Substitutions in a minibinder against DNA polymerase III subunit chi

The target is DNA polymerase III subunit chi from Rhodoferax sp.

Target sequence: MTAVAFHFNVSDRLNYVCRLLRKAVASGSRIVVTGSTADLVAVDVALWAVSPTDFVTHCLQDASATALAVSSVVLVEDCRPHVDCTVLLNLGPNVPTGFDVFERVIEVVSHDDDERRLARAKWRFYAQAGCPLTQYDLQKAKS

Starting binder sequence: QKKKKKKKIKKAIEKYVKKMMESGDFDMKEFQRFVLENVESEDLSEEEKDDLMWEFYQLGQELVEKLKKKKKKKQ

Here is the predicted structure of the unmutated complex.
């Protein structure tokens, strides 16, 4: 069953996402990232800005078979399983269709009230689907 | 009305967590189901259910952590 983790009260969503991706890749994980085109462009740009010594190989879903096979991060608009990718990072407002083929799903939620409201709806959806759920409160950990 | 329903469910959750932790039968997936069933059975809007589900899961998680901490110190 897919385990879902919510990281909430994140002050800089894009920066936090990039840190999660770097950490996961360093631990040997290969990740699918899904979201709107704007979200994926922002992640792509941010990963390019990473120093040469903290290199994260990534590609879009339409890349060559060779690029897909060697990339640690695959950026897709539509959630799809990818060979050896067991982790999905969802940047979109809704639960992505096909999430349940992954071992883990990560949701990242800023302080924005609309993002928080959407996150709570997603949380209940995952609960209804029977997914184990965990919350990480970045604000609570600091107090 | 919302406050009364919240109090009722909060009490049920606290009782459930304490009982299951004491018996050693606590399972997070079953706790999640218990919270869901209690929230879904109430005549509330979808947004209210979303909010309560989130809040009560956090509450239960915090209570579990407190009880684990207490058990650890007894060693």
């Amino acid at each position: 069953m897919t385990a879902v983790a919510f990281h909430f009260n994140v002050s800089d969503r894009l920066n936090y996402v990039c840190r999660l991706l770097r950490k996961a890749v360093a631990s040997g994980s290969r990740i699918v990232v899904t979201g709107s085109t704007a979200d994926l462009v922002a992640v792509d740009v941010a990963l390019w800005a990473v120093s040469p010594t903290d290199f994260v190989t990534h590609c879009l879903q339409d890349a060559s078979a060779t690029a897909l096979a060697v990339s640690s991060v695959v950026l897709v608009e539509d959630c799809r399983p990818h060979v050896d990718c067991t982790v999905l990072l969802n940047l979109g407002p809704n639960v992505p269709t096909g999430f349940d083929v992954f071992e883990r799903v990560i949701e990242v939620v800023s302080h924005d009230d609309d993002e928080r409201r959407l996150a709570r709806a997603k949380w209940r959806f995952y609960a209804q689907a029977g997914c184990p759920l965990t919350q990480y409160d970045l604000q609570k950990a600091k107090s | 009305q919302k406050k009364k329903k919240k109090k009722k469910i909060k009490k049920a959750i606290e009782k459930y967590v304490k009982k299951m932790m004491e018996s050693g039968d606590f399972d997070m997936k079953e706790f999640q189901r218990f919270v869901l069933e209690n929230v879904e059975s109430e005549d509330l809007s979808e947004e209210e259910k979303d909010d309560l589900m989130w809040e009560f899961y956090q509450l239960g998680q915090e209570l579990v952590e407190k009880l684990k901490k207490k058990k650890k110190k007894k060693q």

All structures and binding outcomes here are computed predictions, and none has been measured in an assay.

When Q32Y and L36V are introduced into the starting design, our first parent, predicted binding weakens. In the parent's helix 2, Gln32 hydrogen-bonds to the backbone of target Cys131 and Leu133, and Leu36 rests against target Gln128. The mutant cannot be placed reliably. Losing the amide or shortening the leucine could be responsible.

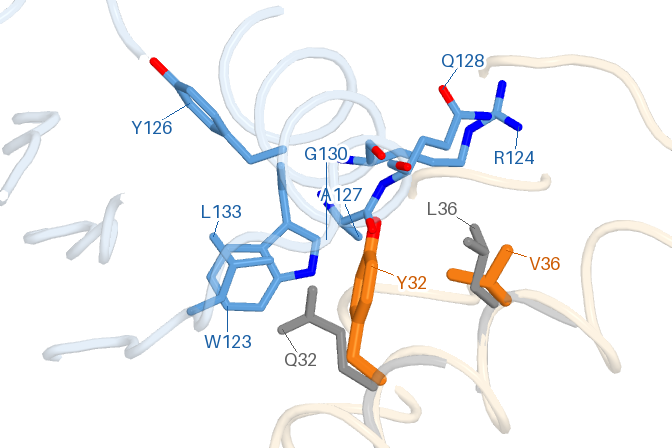
Q32Y and L36V overlaid on the parent's pose near target Gln128 and Leu133, with old side chains gray, new ones orange and target residues blue. Throughout, dashed lines are the polar contacts of just the one model drawn; the description keeps to bonds found in a majority of the models.

Swapped into the parent, E40Y and E47K sharply impair predicted binding. Binder Glu40 had a salt bridge to target Arg124 and a hydrogen bond to Gln128, while Glu47 only grazed target Arg117. No dependable binding mode emerges, perhaps because the pair removes negative charge facing an arginine-rich helix.

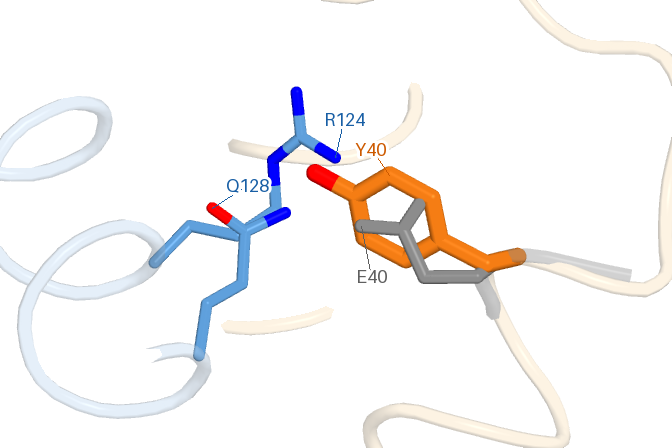
E40Y overlaid on the parent's pose, with target Arg124 and Gln128.

Judged against the parent, the D50E, Q61L, E62Q mutant has a far looser predicted hold. In binder helix 3, Asp50 lay against target Arg120 and Ala121 and paired with Arg124, Gln61 brushed target Gln135, and Glu62 paired with target Lys140. The mutant's placement is uncertain, so its contacts cannot assign blame.

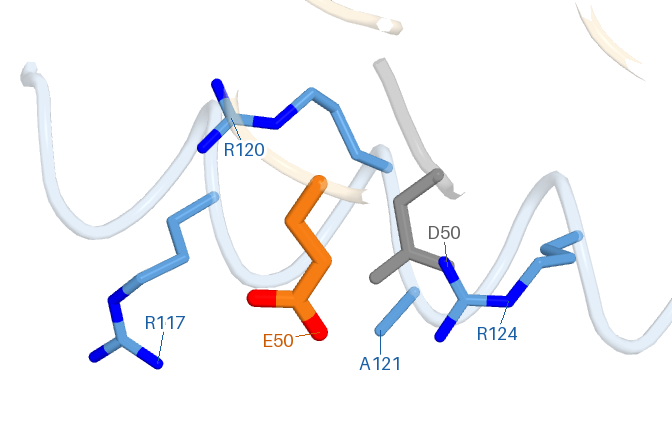
D50E with target Arg117, Arg120, Ala121 and Arg124.

Per the model, K29F probably enhances recognition of the target. Lys29, in binder helix 2, hardly reached target Gly130, whereas phenylalanine lies against both Gly130 and Pro132. This loop likely offers a surface that a nonpolar side chain covers better than a charged one. The mutant becomes the parent.

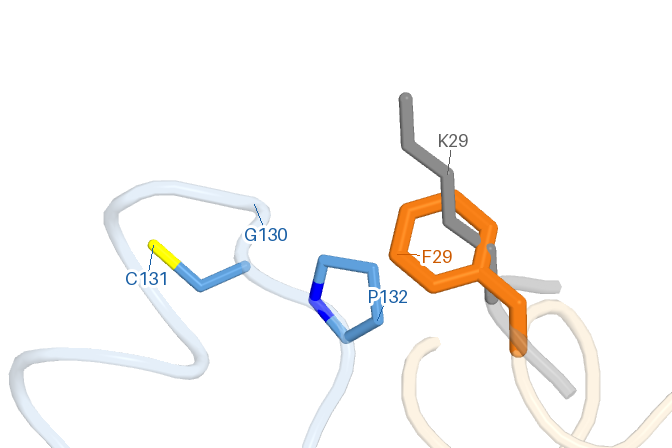
K29F with target Gly130, Cys131 and Pro132.

R33K with D51E improves predicted binding. Binder position 33 has no lasting target contact with either side chain. Glu51 still leans on target Arg120 but lacks the salt bridge Asp51 made, so the contacts do not explain the gain. Both substitutions are carried forward.

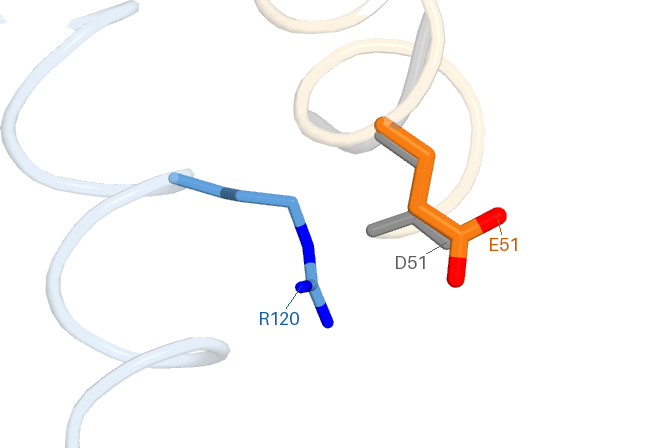
D51E with target Arg120.

When K49A and M53A enter the parent together, modelled binding weakens. Ala49 still touches target Arg124, without the lysine's competing positive charge. Ala53 keeps methionine's contact with target Trp123 but not with Arg124, and binder Glu46 loses a backbone hydrogen bond to that arginine. Trimming both neighbors may leave Arg124 less well supported.

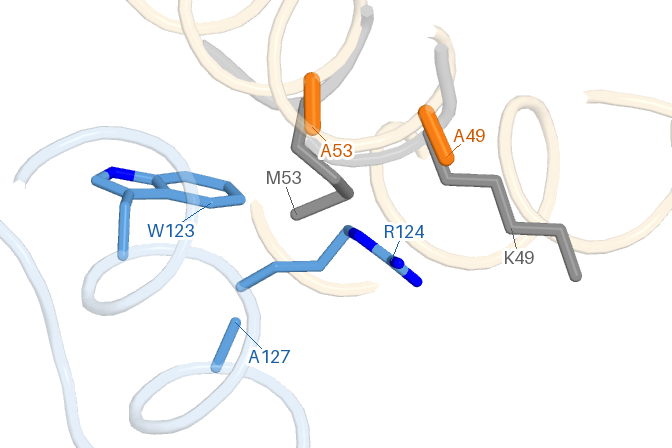
M53A and K49A with target Trp123, Arg124 and Ala127.

Placed in the parent, Y57G does not appreciably alter predicted binding. Tyr57 contacted target Trp123 and Gln135 and hydrogen-bonded to the Leu133 backbone, while glycine scarcely reaches the target. New hydrogen bonds, from binder Met53 to Trp123 and from binder Trp54 and Gln61 to Gln135, may compensate. The parent stays.

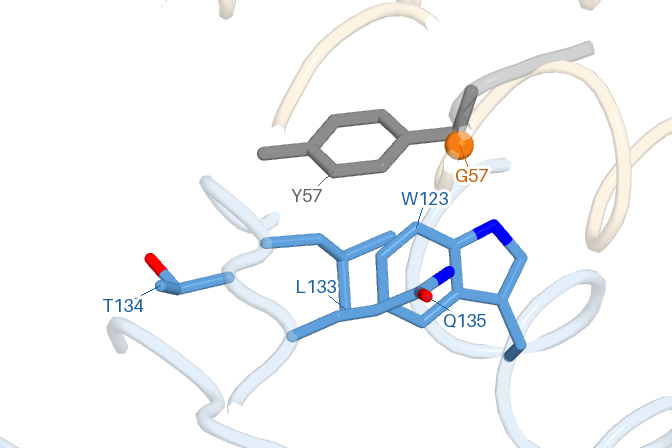
Y57G with target Trp123, Leu133, Thr134 and Gln135.

Compared with the parent, the M53A, Q58L mutant's predicted hold is neither firmer nor looser. Ala53 again gives up target Arg124. Leu58 trades glutamine's side-chain hydrogen bond to target Gln135 for a backbone one and reaches target Phe8, a natural partner for leucine. Gains and losses may cancel, and neither substitution is kept.

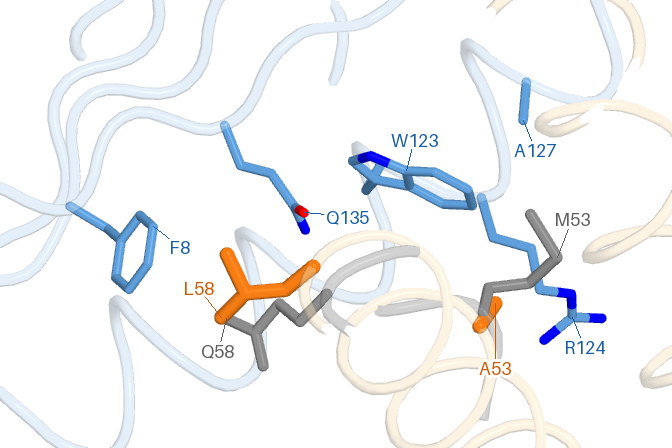
Q58L and M53A with target Phe8, Trp123, Arg124 and Gln135.

According to the model, F29L, M53A and Y57G together probably enhance recognition. Leu29 keeps target Pro132 and exchanges Gly130 for Met1 and Cys131. Ala53 now touches both target Trp123 and Arg124, while Gly57 gives up the tyrosine's contacts. Binder Trp54 gains target Ala119, and its backbone and that of Gln58 hydrogen-bond to target Gln135. Smaller side chains may let helix 3 settle closer, though no single substitution can take the credit. All three go into the new parent.

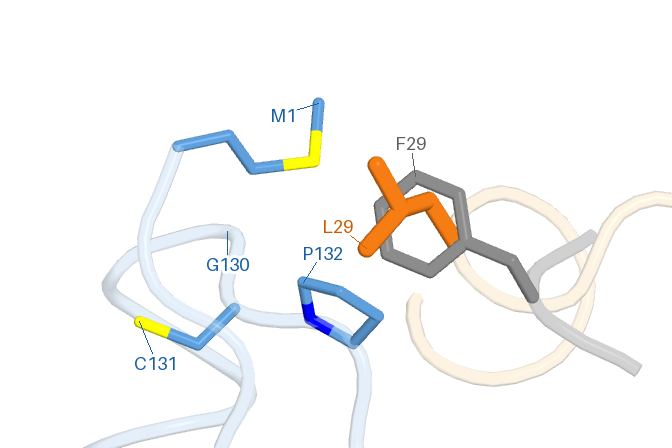
F29L with target Met1, Gly130, Cys131 and Pro132.

K49L has essentially no effect on predicted binding. Leucine keeps the contact with target Arg124 and removes a like charge, but binder Glu46 loses its backbone hydrogen bond there. Any relief of repulsion seems small or offset, and Lys49 stays.

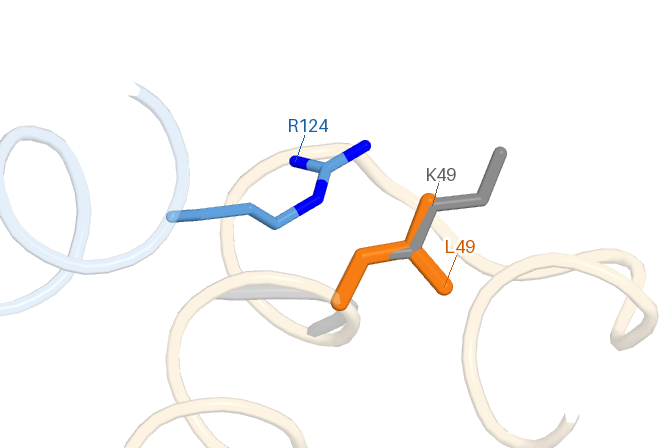
K49L with target Arg124.

With E62D in the parent, computed binding is essentially unchanged. The shorter acid loses the salt bridge to target Lys140 and finds no other regular partner, which suggests this ion pair contributes little. The substitution is dropped.

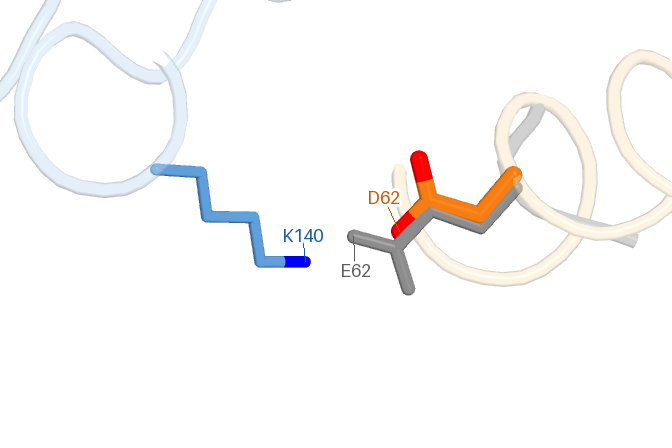
E62D with target Lys140.

Swapped into the parent, E46R and E51K leave predicted binding about the same and are not kept. Arg46 replaces a salt bridge and backbone hydrogen bond to target Arg124 with a like-charge contact, and binder Glu40 loses its bridge too. Lys51 rests on target Arg120 as glutamate did. New contacts, including binder Asp50 against Arg124, may soften these charge reversals.

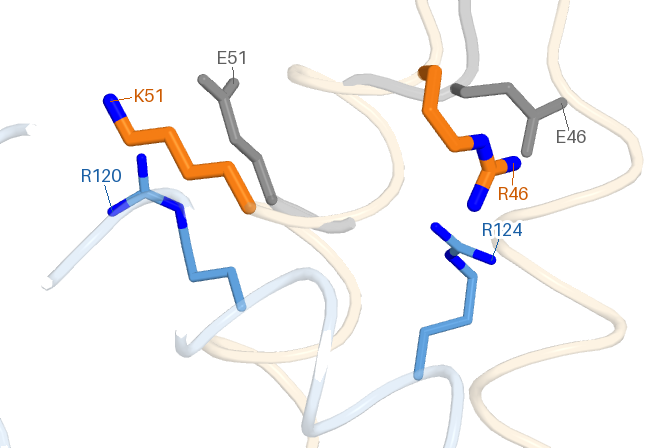
E46R and E51K with target Arg120 and Arg124.

Next to the parent, the K49A, V64A mutant is predicted to hold about equally well and is set aside. Ala49 still meets target Arg124, and binder position 64 stays off the interface. Binder Glu46 loses its backbone hydrogen bond, while Gln32 and Val35 pick up target Trp123. Lys49 looks dispensable in this background.

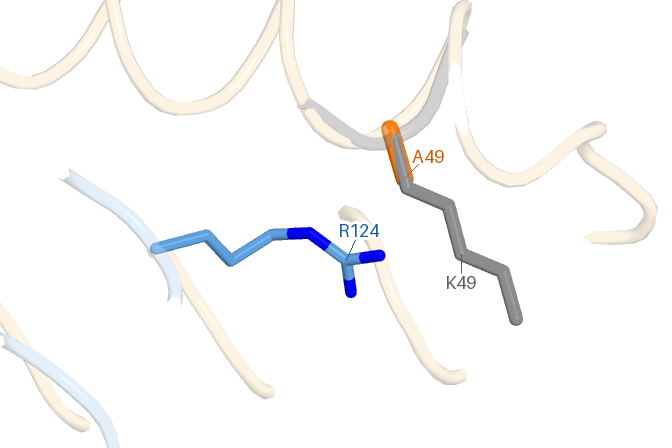
K49A with target Arg124.

Per the model, E46K probably leaves recognition intact. The salt bridge and backbone hydrogen bond to target Arg124 give way to a nearby positive charge, while binder Leu36 gains contact with that arginine. Glu46 stays in the parent, but its charge appears unnecessary.

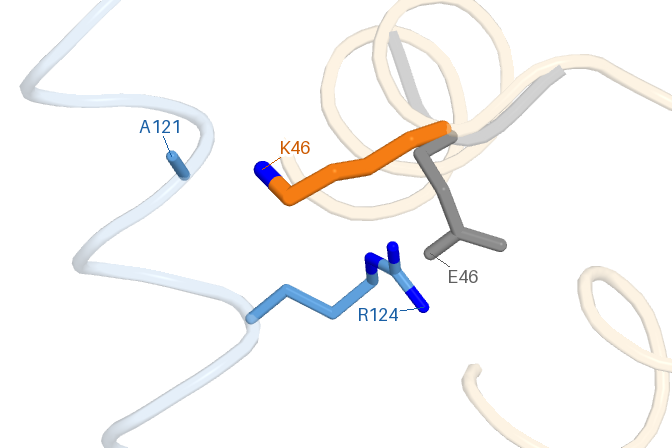
E46K with target Ala121 and Arg124.

Q32L with L36F greatly weakens predicted binding. Leu32 cannot make glutamine's hydrogen bonds to the backbone of target Cys131 and Leu133, and it only skims Leu133. The bulkier Phe36 keeps target Gln128 but trades Ala127 for Arg124, and binder Leu29 loses Cys131. Helix 2 probably fits less well, through either substitution or both.

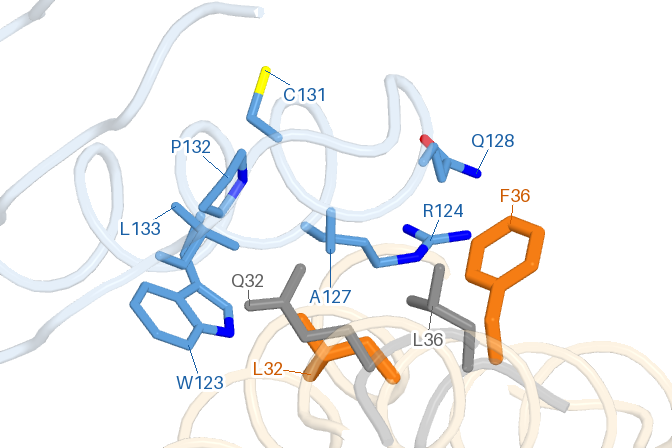
Q32L and L36F with target Trp123, Arg124, Ala127, Gln128, Cys131 and Leu133.

When E51D, A53V and E62Y are introduced, predicted binding weakens. Asp51 regains the salt bridge to target Arg120, and Tyr62 loses the one to Lys140. Val53 keeps target Arg124 but swaps packing against Trp123 for a backbone hydrogen bond. Binder Gln32 also lets go of target Leu133, so the branched valine may be shifting the fit, though it is not tested alone.

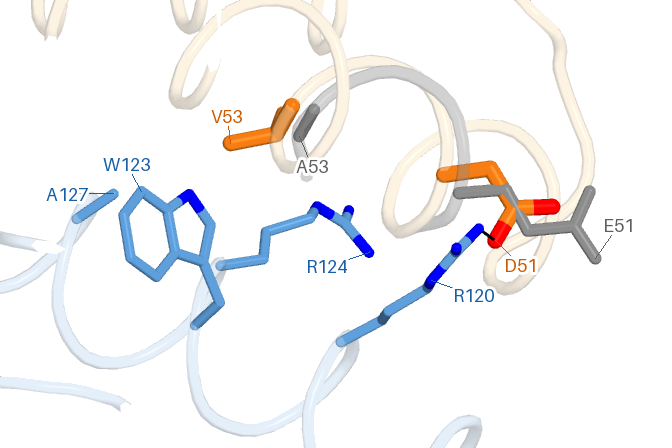
A53V and E51D with target Arg120, Trp123, Arg124 and Ala127.

Added to the parent, E51Y and Q61Y impair modelled binding. Tyr51 retains the contact with target Arg120. Tyr61 keeps target Thr134 but loses glutamine's contact with Gln135, including a hydrogen bond to its backbone. That loss is a plausible cause, although Tyr51 cannot be excluded.

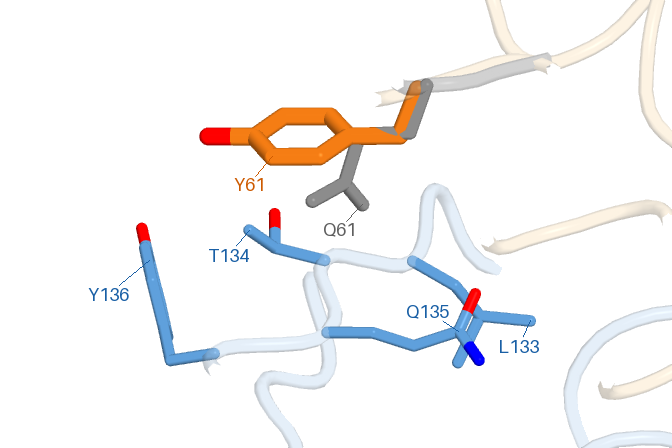
Q61Y with target Leu133, Thr134, Gln135 and Tyr136.

Judged against the parent, the E62K mutant's predicted hold is much the same, and it is not adopted. A salt bridge to target Lys140 becomes a like-charge pairing. As with E62D, the pair seems to matter little, perhaps because flexible lysines can move apart.

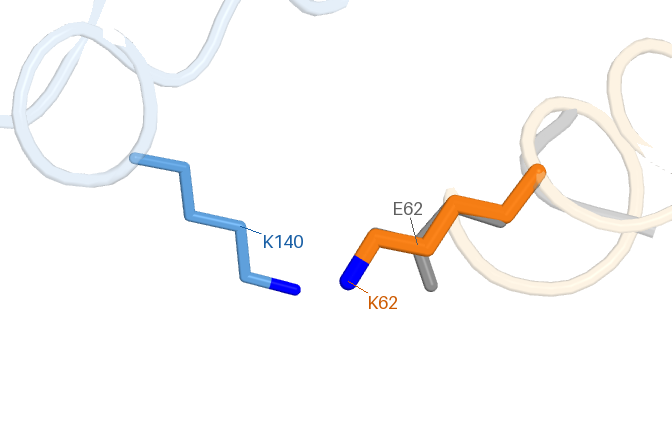
E62K with target Lys140.

In the model, L36E and K49E together probably impair recognition severely. Leu36 had covered target Ala127 and Gln128, and Lys49 lay beside target Arg124. No trustworthy arrangement is found for the mutant. Since position 49 tolerates leucine and alanine in this parent, burying a charge at 36 is the likelier problem, though neither glutamate is tested alone.

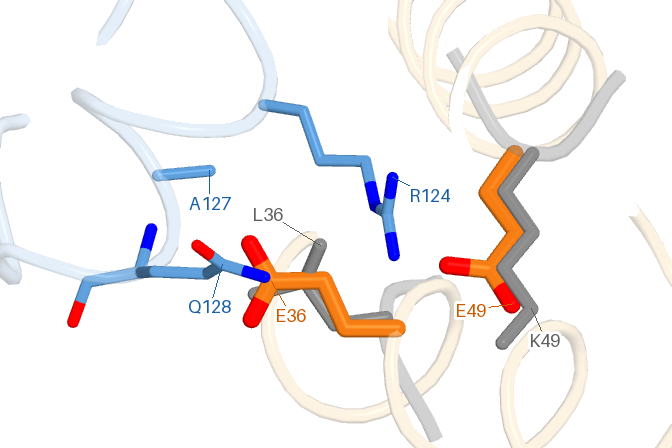
L36E and K49E overlaid on the parent's pose, with target Arg124, Ala127 and Gln128.

The best design is the parent produced by F29L, M53A and Y57G. Relative to the start it carries K29L, R33K, D51E, M53A and Y57G, and it is predicted to bind far better, with a confidently modelled interface.

Final binder sequence: QKKKKKKKIKKAIEKYVKKMMESGDFDMLEFQKFVLENVESEDLSEEEKDELAWEFGQLGQELVEKLKKKKKKKQ

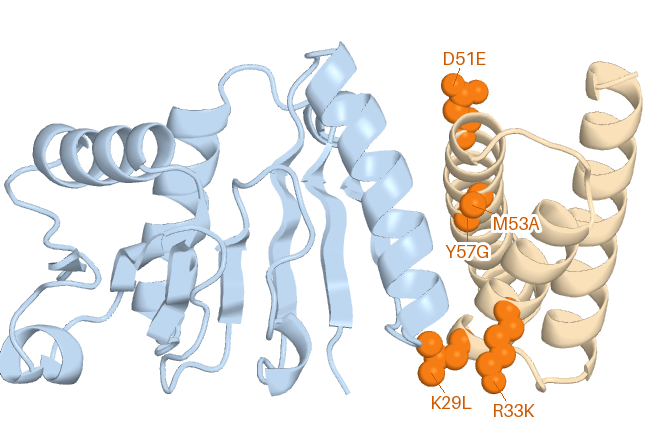
The final complex, with the target pale blue, the binder pale orange and side chains that differ from the start as orange spheres.

On binder helix 2, the predictions favor a nonpolar residue at 29 against target Pro132, a glutamine at 32 to hydrogen-bond with the backbone of target Cys131 and Leu133, and a leucine at 36 over target Ala127 and Gln128. Every mutant altering 32 or 36 fares worse, although each carries two substitutions.

On helix 3, Trp54 lies among target Phe6, Phe8, Arg120 and Trp123 and looks central, but is never varied. The predictions favor small residues at 53 and 57 when combined with Leu29, and a glutamine at 61 to bond with the backbone of target Gln135. Glu40 and Asp50, facing target Arg124, are prudent to keep, since the mutants that alter them, along with other positions, fare far worse. Charge at 46 and 62 matters little, and 49 accepts nonpolar replacements in the final background. What the predictions argue against is replacing the glutamines at 32 and 61 with hydrophobic or aromatic residues, or changing the size or charge of Leu36.